Nanobody Variants Against the Transcriptional Antiterminator Rof

The target is the transcriptional antiterminator Rof from an Acidobacteriota bacterium.

Target sequence: MTADRYQPISCDYHDQLEEAALHRKQIELEFELEGVPQKERGTIADVFTRQGAEFVKFVAPSGPVEIRLDQIISMREATERDPR

Starting nanobody, numbered sequentially along the chain: QLQLVESGGGLVQAGGSLRLSCTASGSEYSMGWFRQGPGKEREFVASILVAGGFTYYVDSVKGRFTISRDNAKNTLYLQMNSLKSEDTAVYYCAALTQSGGRSETHWGKGTRVTVSS

The two are predicted to dock like this:
């Protein structure tokens, strides 16, 4: 079948991800891995490039996962009002 | 070799219920159900994260279907209530594994669900 093609994201969106990583913000990501959508809260430990595609290392209770940036469906900063 | 074995499919009248099961053999990152209706492409139904238990559903099944997992038995379930003729499909179990930073999806053979009016 056709190869999975990475499509670069906007500079503004990339900058938001980098800032979240630098400040260790708690974020909620909705994302796909190999065609399977899921959502979880965690932090971005790194933003990096591999073989011409950009990724985040997302650290969450389900364990660390590398997510290609074009597979992120949505991102938002989690509020600190949630206890525990 | 990851092996996925589905069961629980069958013929049911509209408004009825079925529970699908899928037994896995390994350490999965997430598991889910997809379905393929007659003449249609396979579509996502629901997923669950193994460690955190977070669930995610396609809108058309929200409130009617419940995905769950028994970690001790490595068994994924899909409780399907208020079934409609549109739910007629072959249902496939899917498992997402992680190895060396790479994800891979494994598929079962499917179990047929037929909803009659």
């Amino acid at each position: 079948m056709t190869a999975d093609r990475y499509q670069p994201i906007s500079c503004d969106y990339h900058d938001q991800l980098e800032e979240a990583a630098l400040h260790r913000k708690q974020i909620e990501l909705e994302f796909e891995l190999e065609g399977v959508p899921q959502k979880e809260r965690g932090t971005i430990a790194d933003v990096f490039t591999r073989q011409g595609a950009e990724f985040v290392k997302f650290v969450a209770p389900s364990g660390p996962v590398e997510i290609r940036l074009d597979q992120i469906i949505s991102m938002r900063e989690a509020t600190e009002r949630d206890p525990r | 070799q990851l092996q996925l074995v589905e069961s629980g499919g069958g013929l049911v009248q509209a408004g009825g219920s079925l529970r699908l099961s899928c037994t896995a053999s390994g350490s999965e990152y997430s598991m889910g159900w997809f379905r393929q209706g007659p003449g249609k492409e396979r579509e996502f139904v629901a997923s669950i994260l193994v460690a955190g238990g977070f669930t995610y559903y396609v809108d058309s099944v929200k409130g009617r279907f419940t995905i769950s997992r028994d970690n001790a038995k490595n068994t994924l379930y899909l409780q399907m209530n208020s079934l409609k003729s549109e739910d007629t499909a072959v249902y496939y179990c899917a498992a997402l594994t992680q190895s060396g930073g790479r994800s891979e999806t494994h598929w079962g053979k499917g179990t047929r669900v037929t909803v009659s009016s």

All structures and outcomes described here are computed predictions, and none has been checked by experiment.

The first variant carries p.Tyr29Pro, at a nanobody tyrosine that rests against Rof's Leu33 and Ser62. Computed binding goes down, so the starting design remains the current lead. The complex cannot be modelled reliably, but proline probably fails to cover the surface the aromatic ring covers, and it may also bend the loop.

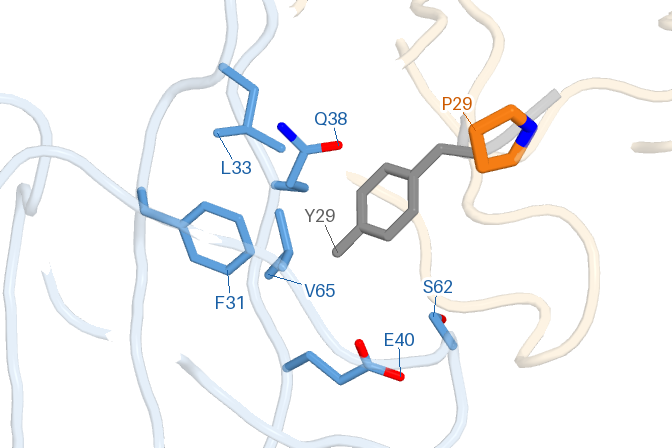
The p.Tyr29Pro mutation overlaid on the earlier pose, with the old side chain gray, the new one orange and Rof residues, including Leu33 and Ser62, blue. In every panel, a dashed line is a polar contact in that particular model; the discussion ignores those that don't recur across predictions.

The next variant combines p.Ala51Thr and p.Gly101Glu. Ala51 sits against Rof's Ser62, while Gly101 grazes its Glu66. Together the mutations are predicted to diminish binding, and no dependable pose emerges. Threonine might crowd Ser62, or the new glutamate might be repelled by Glu66; the pair does not separate these possibilities.

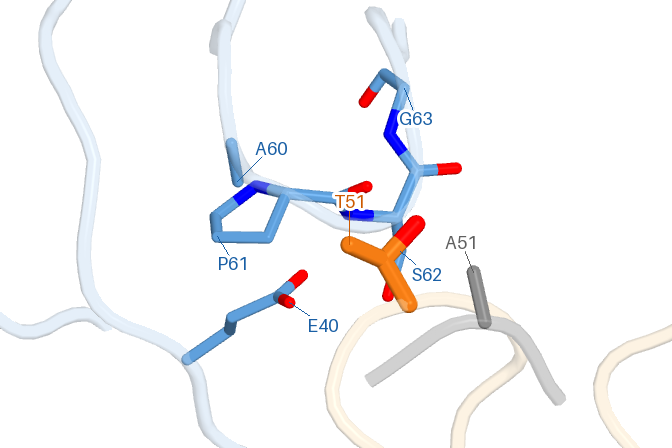
The p.Ala51Thr mutation on the earlier pose, near Rof's Pro61 and Ser62.

With p.Tyr29Trp, a larger aromatic group replaces the ring lying on Rof's Leu33 and Ser62. The exchange is predicted to be harmful. The nanobody's placement becomes uncertain, which suggests that aromatic character alone is insufficient and that the indole fits this space poorly.

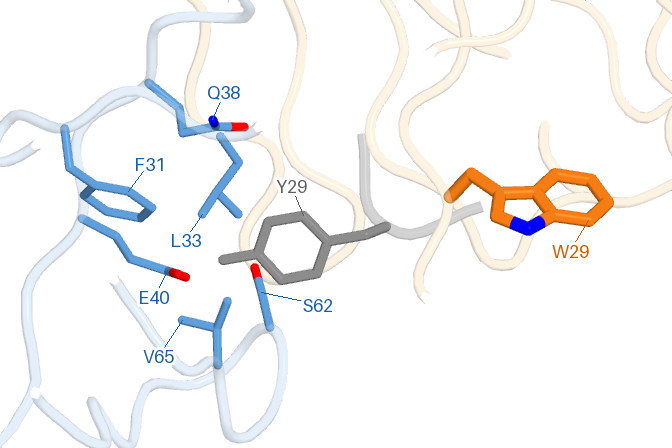
The p.Tyr29Trp mutation on the earlier pose, among Rof's Leu33, Ser62 and Val65.

The mutation p.Gly52Thr adds a side chain where the nanobody only brushes Rof's Ser62. Computed binding goes up sharply, and this variant becomes the current lead. Thr52 lies against the target's Pro61, and elsewhere the nanobody's Leu96 and Ser103 gain contact with Rof's Val36 and Glu34, respectively. Threonine plausibly supplies a small surface for the proline ring while steadying a loop that glycine leaves flexible.

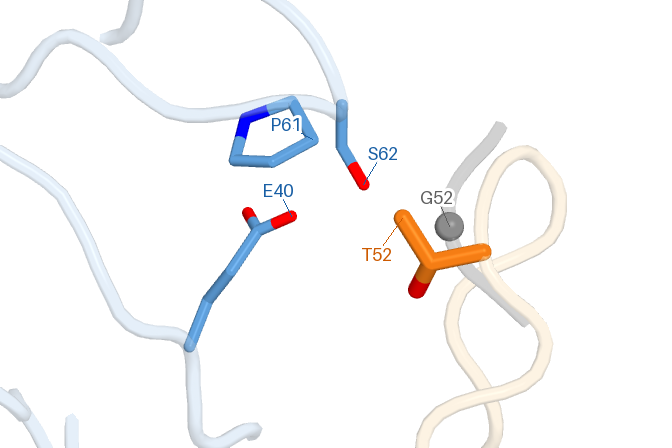
The p.Gly52Thr mutation beside Rof's Pro61 and Ser62.

On this background, p.Leu49Ser and p.Ser103Val are made together. Leu49 lies across Rof's Gln38 and Glu40, and Ser103 meets its Glu34. Predicted binding falls. Ser49 merely skims target residues 38 to 40, whereas Val103 reaches Rof's Leu33 and Val65. The nanobody's Gln98 gains contact with Rof's Pro64, and its Gly101 forms a backbone-to-backbone hydrogen bond with Glu66. However, its Tyr56 leaves Rof's Lys39, and Rof's Glu34 loses both its contact with Leu96 and its backbone hydrogen bond with Thr105. The losses apparently outweigh the gains, though neither mutation can be blamed alone.

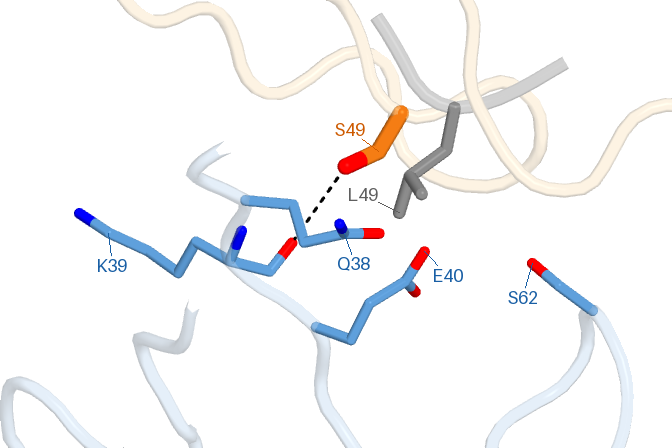
The p.Leu49Ser mutation opposite Rof's Gln38, Lys39 and Glu40.

Another pair, p.Thr52Gln and p.Phe54Leu, alters the threonine on Rof's Pro61 and the phenylalanine on its Lys39. This combination is predicted to be very harmful and yields no trustworthy complex. Glutamine may be too long and flexible to stand in for threonine, although the leucine could also contribute.

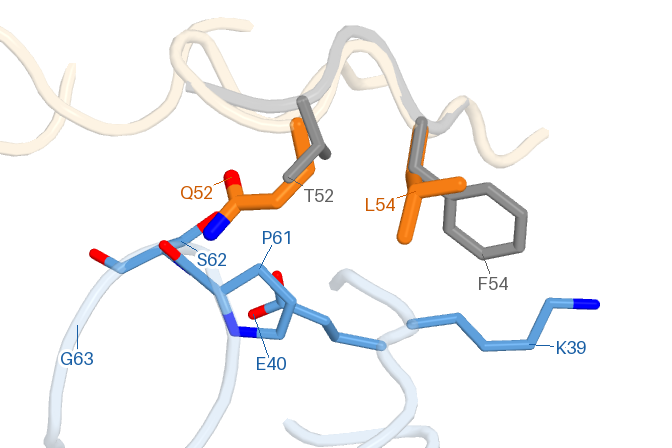
The p.Thr52Gln and p.Phe54Leu mutations on the earlier pose, near Rof's Lys39 and Pro61.

In p.Ser30His, the residue replaced is a serine that hydrogen bonds to Rof's Gln38. Computed binding goes down steeply, and new contacts cannot be assigned with confidence. Histidine can form hydrogen bonds too, but its ring probably cannot put a polar atom where the short serine holds its hydroxyl.

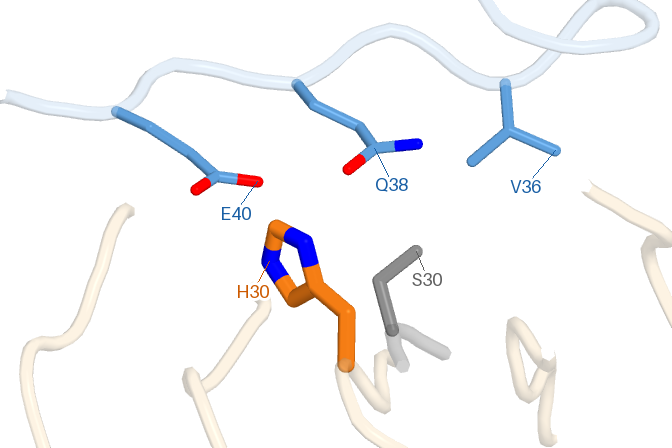
The p.Ser30His mutation near Rof's Val36, Gln38 and Glu40.

The nanobody's Thr105, changed by p.Thr105Asn, hydrogen bonds to the backbone of Rof's Glu34 and leans on its Val36. The mutation is predicted to diminish binding. Asn105 keeps the bond but lies against Glu34 instead of Val36. The nanobody's Tyr56 gains a hydrogen bond to Rof's Glu30, while its Tyr56, Leu96 and Ser103 lose contact with Lys39, Val36 and Glu34, respectively. A reasonable inference is that nonpolar cover for Val36 matters, and asparagine lacks threonine's methyl group.

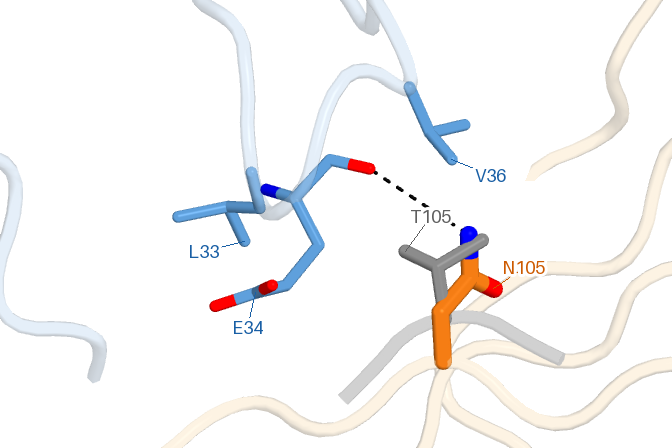
The p.Thr105Asn mutation beside Rof's Glu34 and Val36.

The mutation p.Phe54Asn puts a small amide in place of the ring resting on Rof's Lys39. It is predicted to boost binding, and the current lead now carries Thr52 and Asn54. The asparagine makes only glancing contact with the target's Lys39 and Glu40, and the nanobody's Ser103 comes away from Rof's Glu34. These contacts do not explain the gain, though a polar group may suit the charged surroundings better.

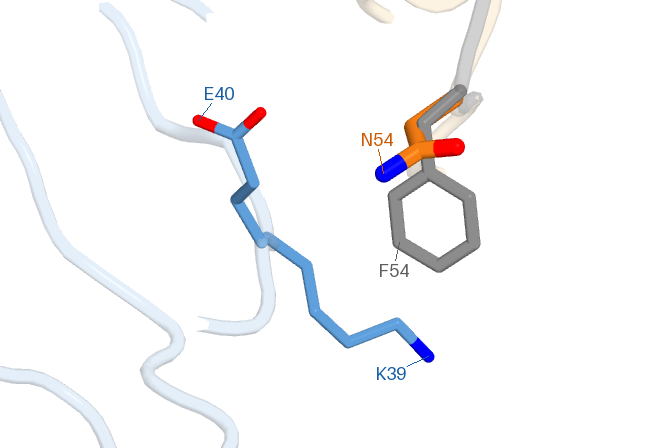
The p.Phe54Asn mutation next to Rof's Lys39 and Glu40.

Next, p.Ala51His enlarges the alanine that touches Rof's Ser62. The change is predicted to be harmless but no real help, so the current lead keeps Ala51. His51 contacts the target's Pro61 and Ser62 and hydrogen bonds to the Pro61 backbone. The cost of ordering the histidine and stripping away its water may cancel what these contacts provide.

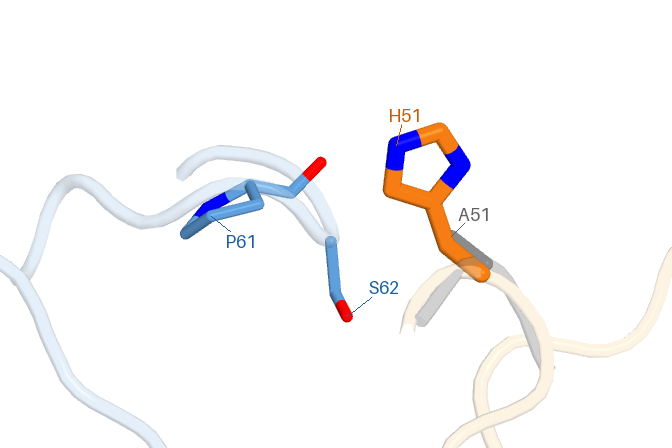
The p.Ala51His mutation beside Rof's Pro61 and Ser62.

With p.Leu96Asp, a carboxylate replaces the leucine nestled against Rof's Leu33 and Glu34. Computed binding drops a long way, and the model settles on no clear arrangement. Aspartate probably removes hydrophobic contact with Leu33 while bringing a negative charge close to that of Glu34.

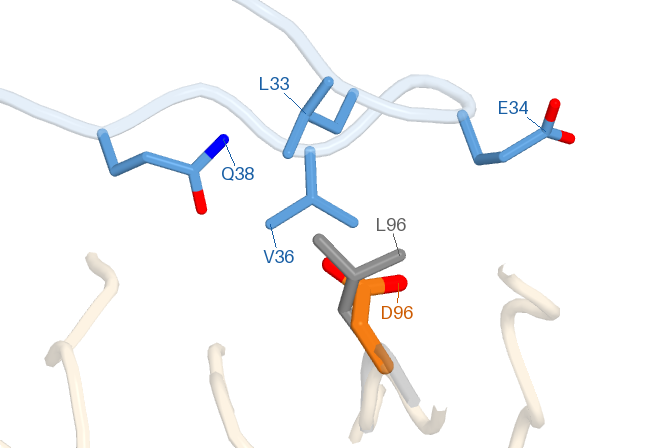
The p.Leu96Asp mutation on the earlier pose, near Rof's Leu33, Glu34 and Val36.

The mutation p.Leu49Tyr exchanges the leucine spanning Rof's Gln38 and Glu40 for an aromatic residue. It is predicted to diminish binding greatly, leaving the pose in doubt. The longer, rigid side chain may simply lack room against this strand of the target.

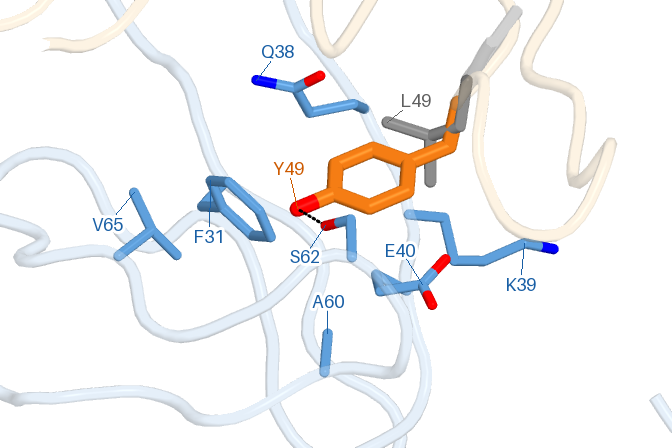
The p.Leu49Tyr mutation among Rof's Phe31, Gln38 and Glu40.

Two tyrosines change at once in p.Tyr29Phe with p.Tyr56Ser. In the current lead, Tyr29 touches Rof's Leu33, Gln38, Ser62 and Val65, and Tyr56 covers its Glu30, Pro37, Gln38 and Lys39. Predicted binding is far lower, with no reliable structure to inspect. Losing the broad ring at position 56 is a plausible cause, but the missing hydroxyl at 29 cannot be excluded.

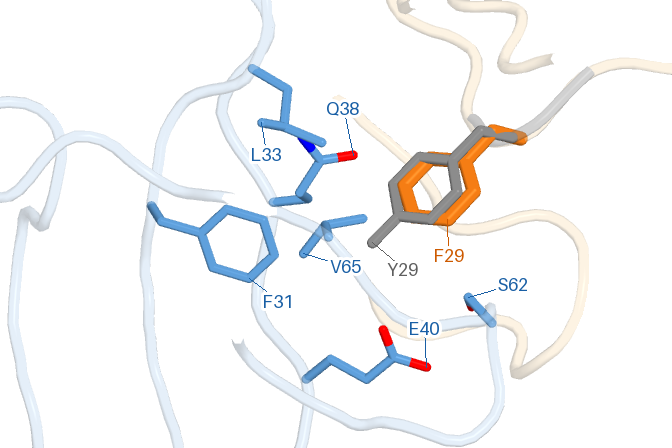
The p.Tyr29Phe mutation among Rof's Leu33, Gln38, Ser62 and Val65.

Made alone, p.Tyr56Arg replaces that same ring over Rof's Glu30 and residues 37 to 39. Computed binding goes down markedly, and the interface cannot be placed with certainty. Arginine could in principle pair with Glu30, but it probably reproduces the ring's flat contact poorly and may be repelled by Lys39.

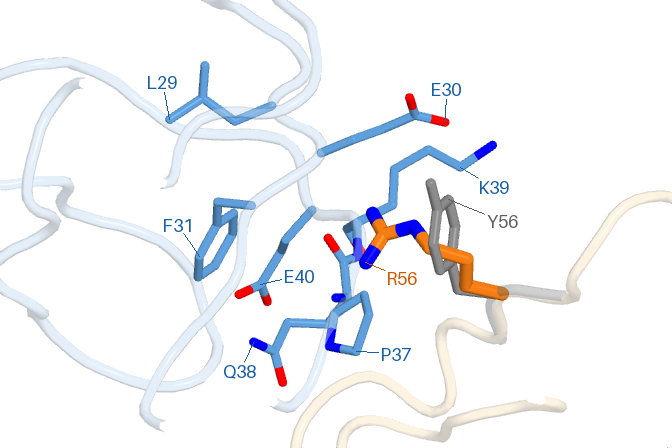
The p.Tyr56Arg mutation on the earlier pose, near Rof's Glu30, Pro37 and Lys39.

A further variant joins p.Tyr29His to p.Thr55Trp. Tyr29 sits among Rof's Leu33, Gln38, Ser62 and Val65, whereas Thr55 has no consistent contact with the target. The pair is predicted to be strongly harmful and gives no convincing pose. The smaller, more polar histidine may suit Leu33 and Val65 poorly, although tryptophan could independently disturb the nanobody's neighbouring Asn54 and Tyr56.

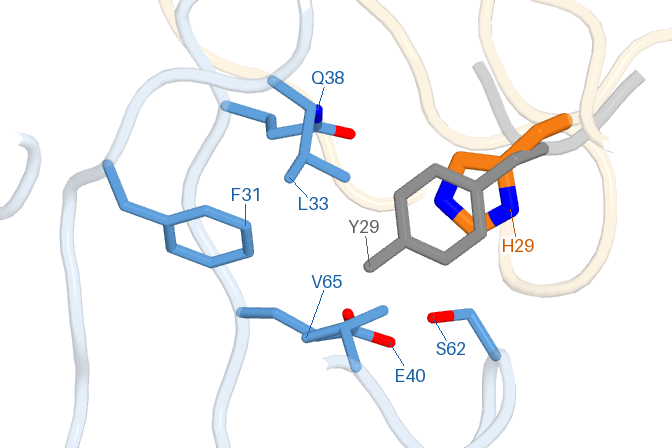
The p.Tyr29His mutation near Rof's Leu33, Ser62 and Val65.

In p.Ser47Trp, tryptophan replaces a serine that hydrogen bonds to the backbone of Rof's Pro37. A large fall in computed binding follows, and the geometry of the complex is unresolved. A serine that reaches the target's backbone implies a close approach, so tryptophan probably both removes the bond and holds the surfaces apart.

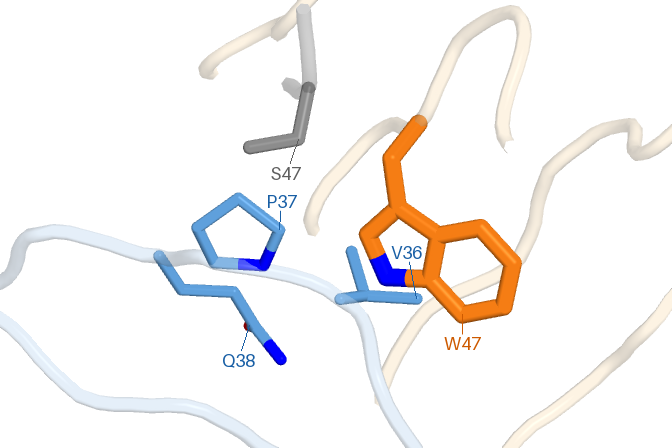
The p.Ser47Trp mutation opposite Rof's Val36, Pro37 and Gln38.

The mutation p.Thr52Pro changes a threonine that, in the current lead, lightly brushes Rof's Glu40, Pro61 and Ser62. It is predicted to diminish binding severely, and no firm contacts can be described. So large an effect from so light a contact points to loop shape, since proline restricts the backbone and lacks an amide hydrogen.

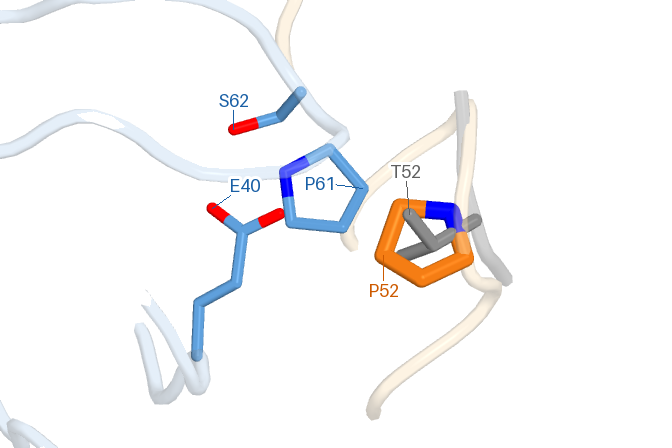
The p.Thr52Pro mutation near Rof's Glu40, Pro61 and Ser62.

The mutations p.Glu28Ala and p.Thr105Leu come together. Glu28 makes no lasting contact with the target, while Thr105 hydrogen bonds to the backbone of Rof's Glu34 and touches its Val36. The pair is predicted to be helpful, and both mutations join the current lead. Ala28 likewise has no steady partner, and Leu105 gives up the hydrogen bond to lie against both Glu34 and Val36. The nanobody's Asn54 and Tyr56 gain hydrogen bonds to Rof's Lys39 backbone and Glu30, respectively, while its Tyr29 leaves Gln38. Better nonpolar cover would agree with the result for asparagine at 105, but removing a negative charge while facing an acidic surface could also help.

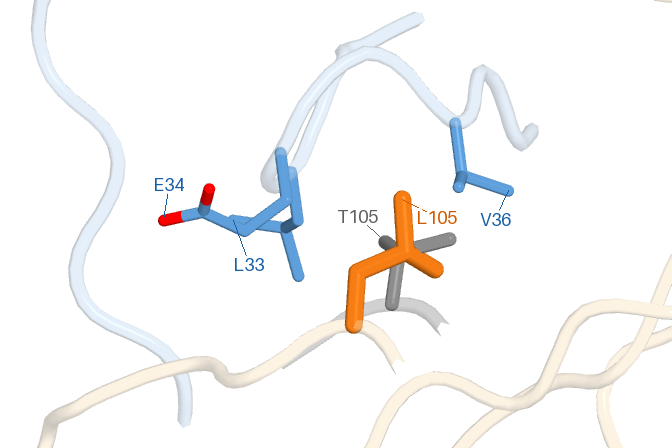
The p.Thr105Leu mutation beside Rof's Leu33, Glu34 and Val36.

The best design overall carries p.Glu28Ala, p.Gly52Thr, p.Phe54Asn and p.Thr105Leu. Its computed binding is far above that of the start, and its interface is modelled with confidence.

Final nanobody: QLQLVESGGGLVQAGGSLRLSCTASGSAYSMGWFRQGPGKEREFVASILVATGNTYYVDSVKGRFTISRDNAKNTLYLQMNSLKSEDTAVYYCAALTQSGGRSELHWGKGTRVTVSS

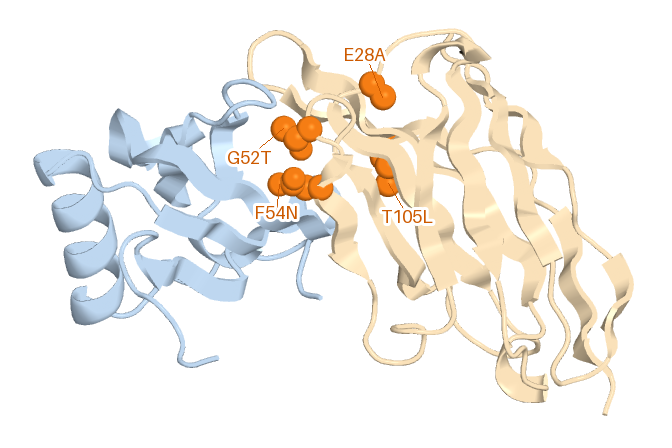
The final complex, with Rof pale blue, the nanobody pale orange and the side chains that differ from the start as orange spheres.

The predictions favor a binder that covers Rof's strand from Val36 to Glu40, the adjoining Leu33 and Glu34, and the loop at Pro61 and Ser62. Tyrosine is preferred at nanobody position 29, against Rof's Leu33, Ser62 and Val65, and at 56, across its Glu30 and residues 37 to 39. Small serines at 30 and 47 supply hydrogen bonds to the target's Gln38 and Pro37 backbone, and leucines at 49 and 96 provide medium-sized nonpolar contact. The nanobody's Phe34, Phe44 and Gln98 meet Rof's Val36, Pro37 and Val65, respectively, though no variant tests them.

Around this core, the predictions favor threonine at 52, a small polar asparagine at 54 and probably leucine at 105, which is seen only together with Ala28. Position 51 accepts histidine without benefit. The predictions argue against bulky rings at 30, 47 and 49, proline at 29 or 52, tryptophan at 29, asparagine at 105, and charged replacements such as arginine at 56 or aspartate at 96.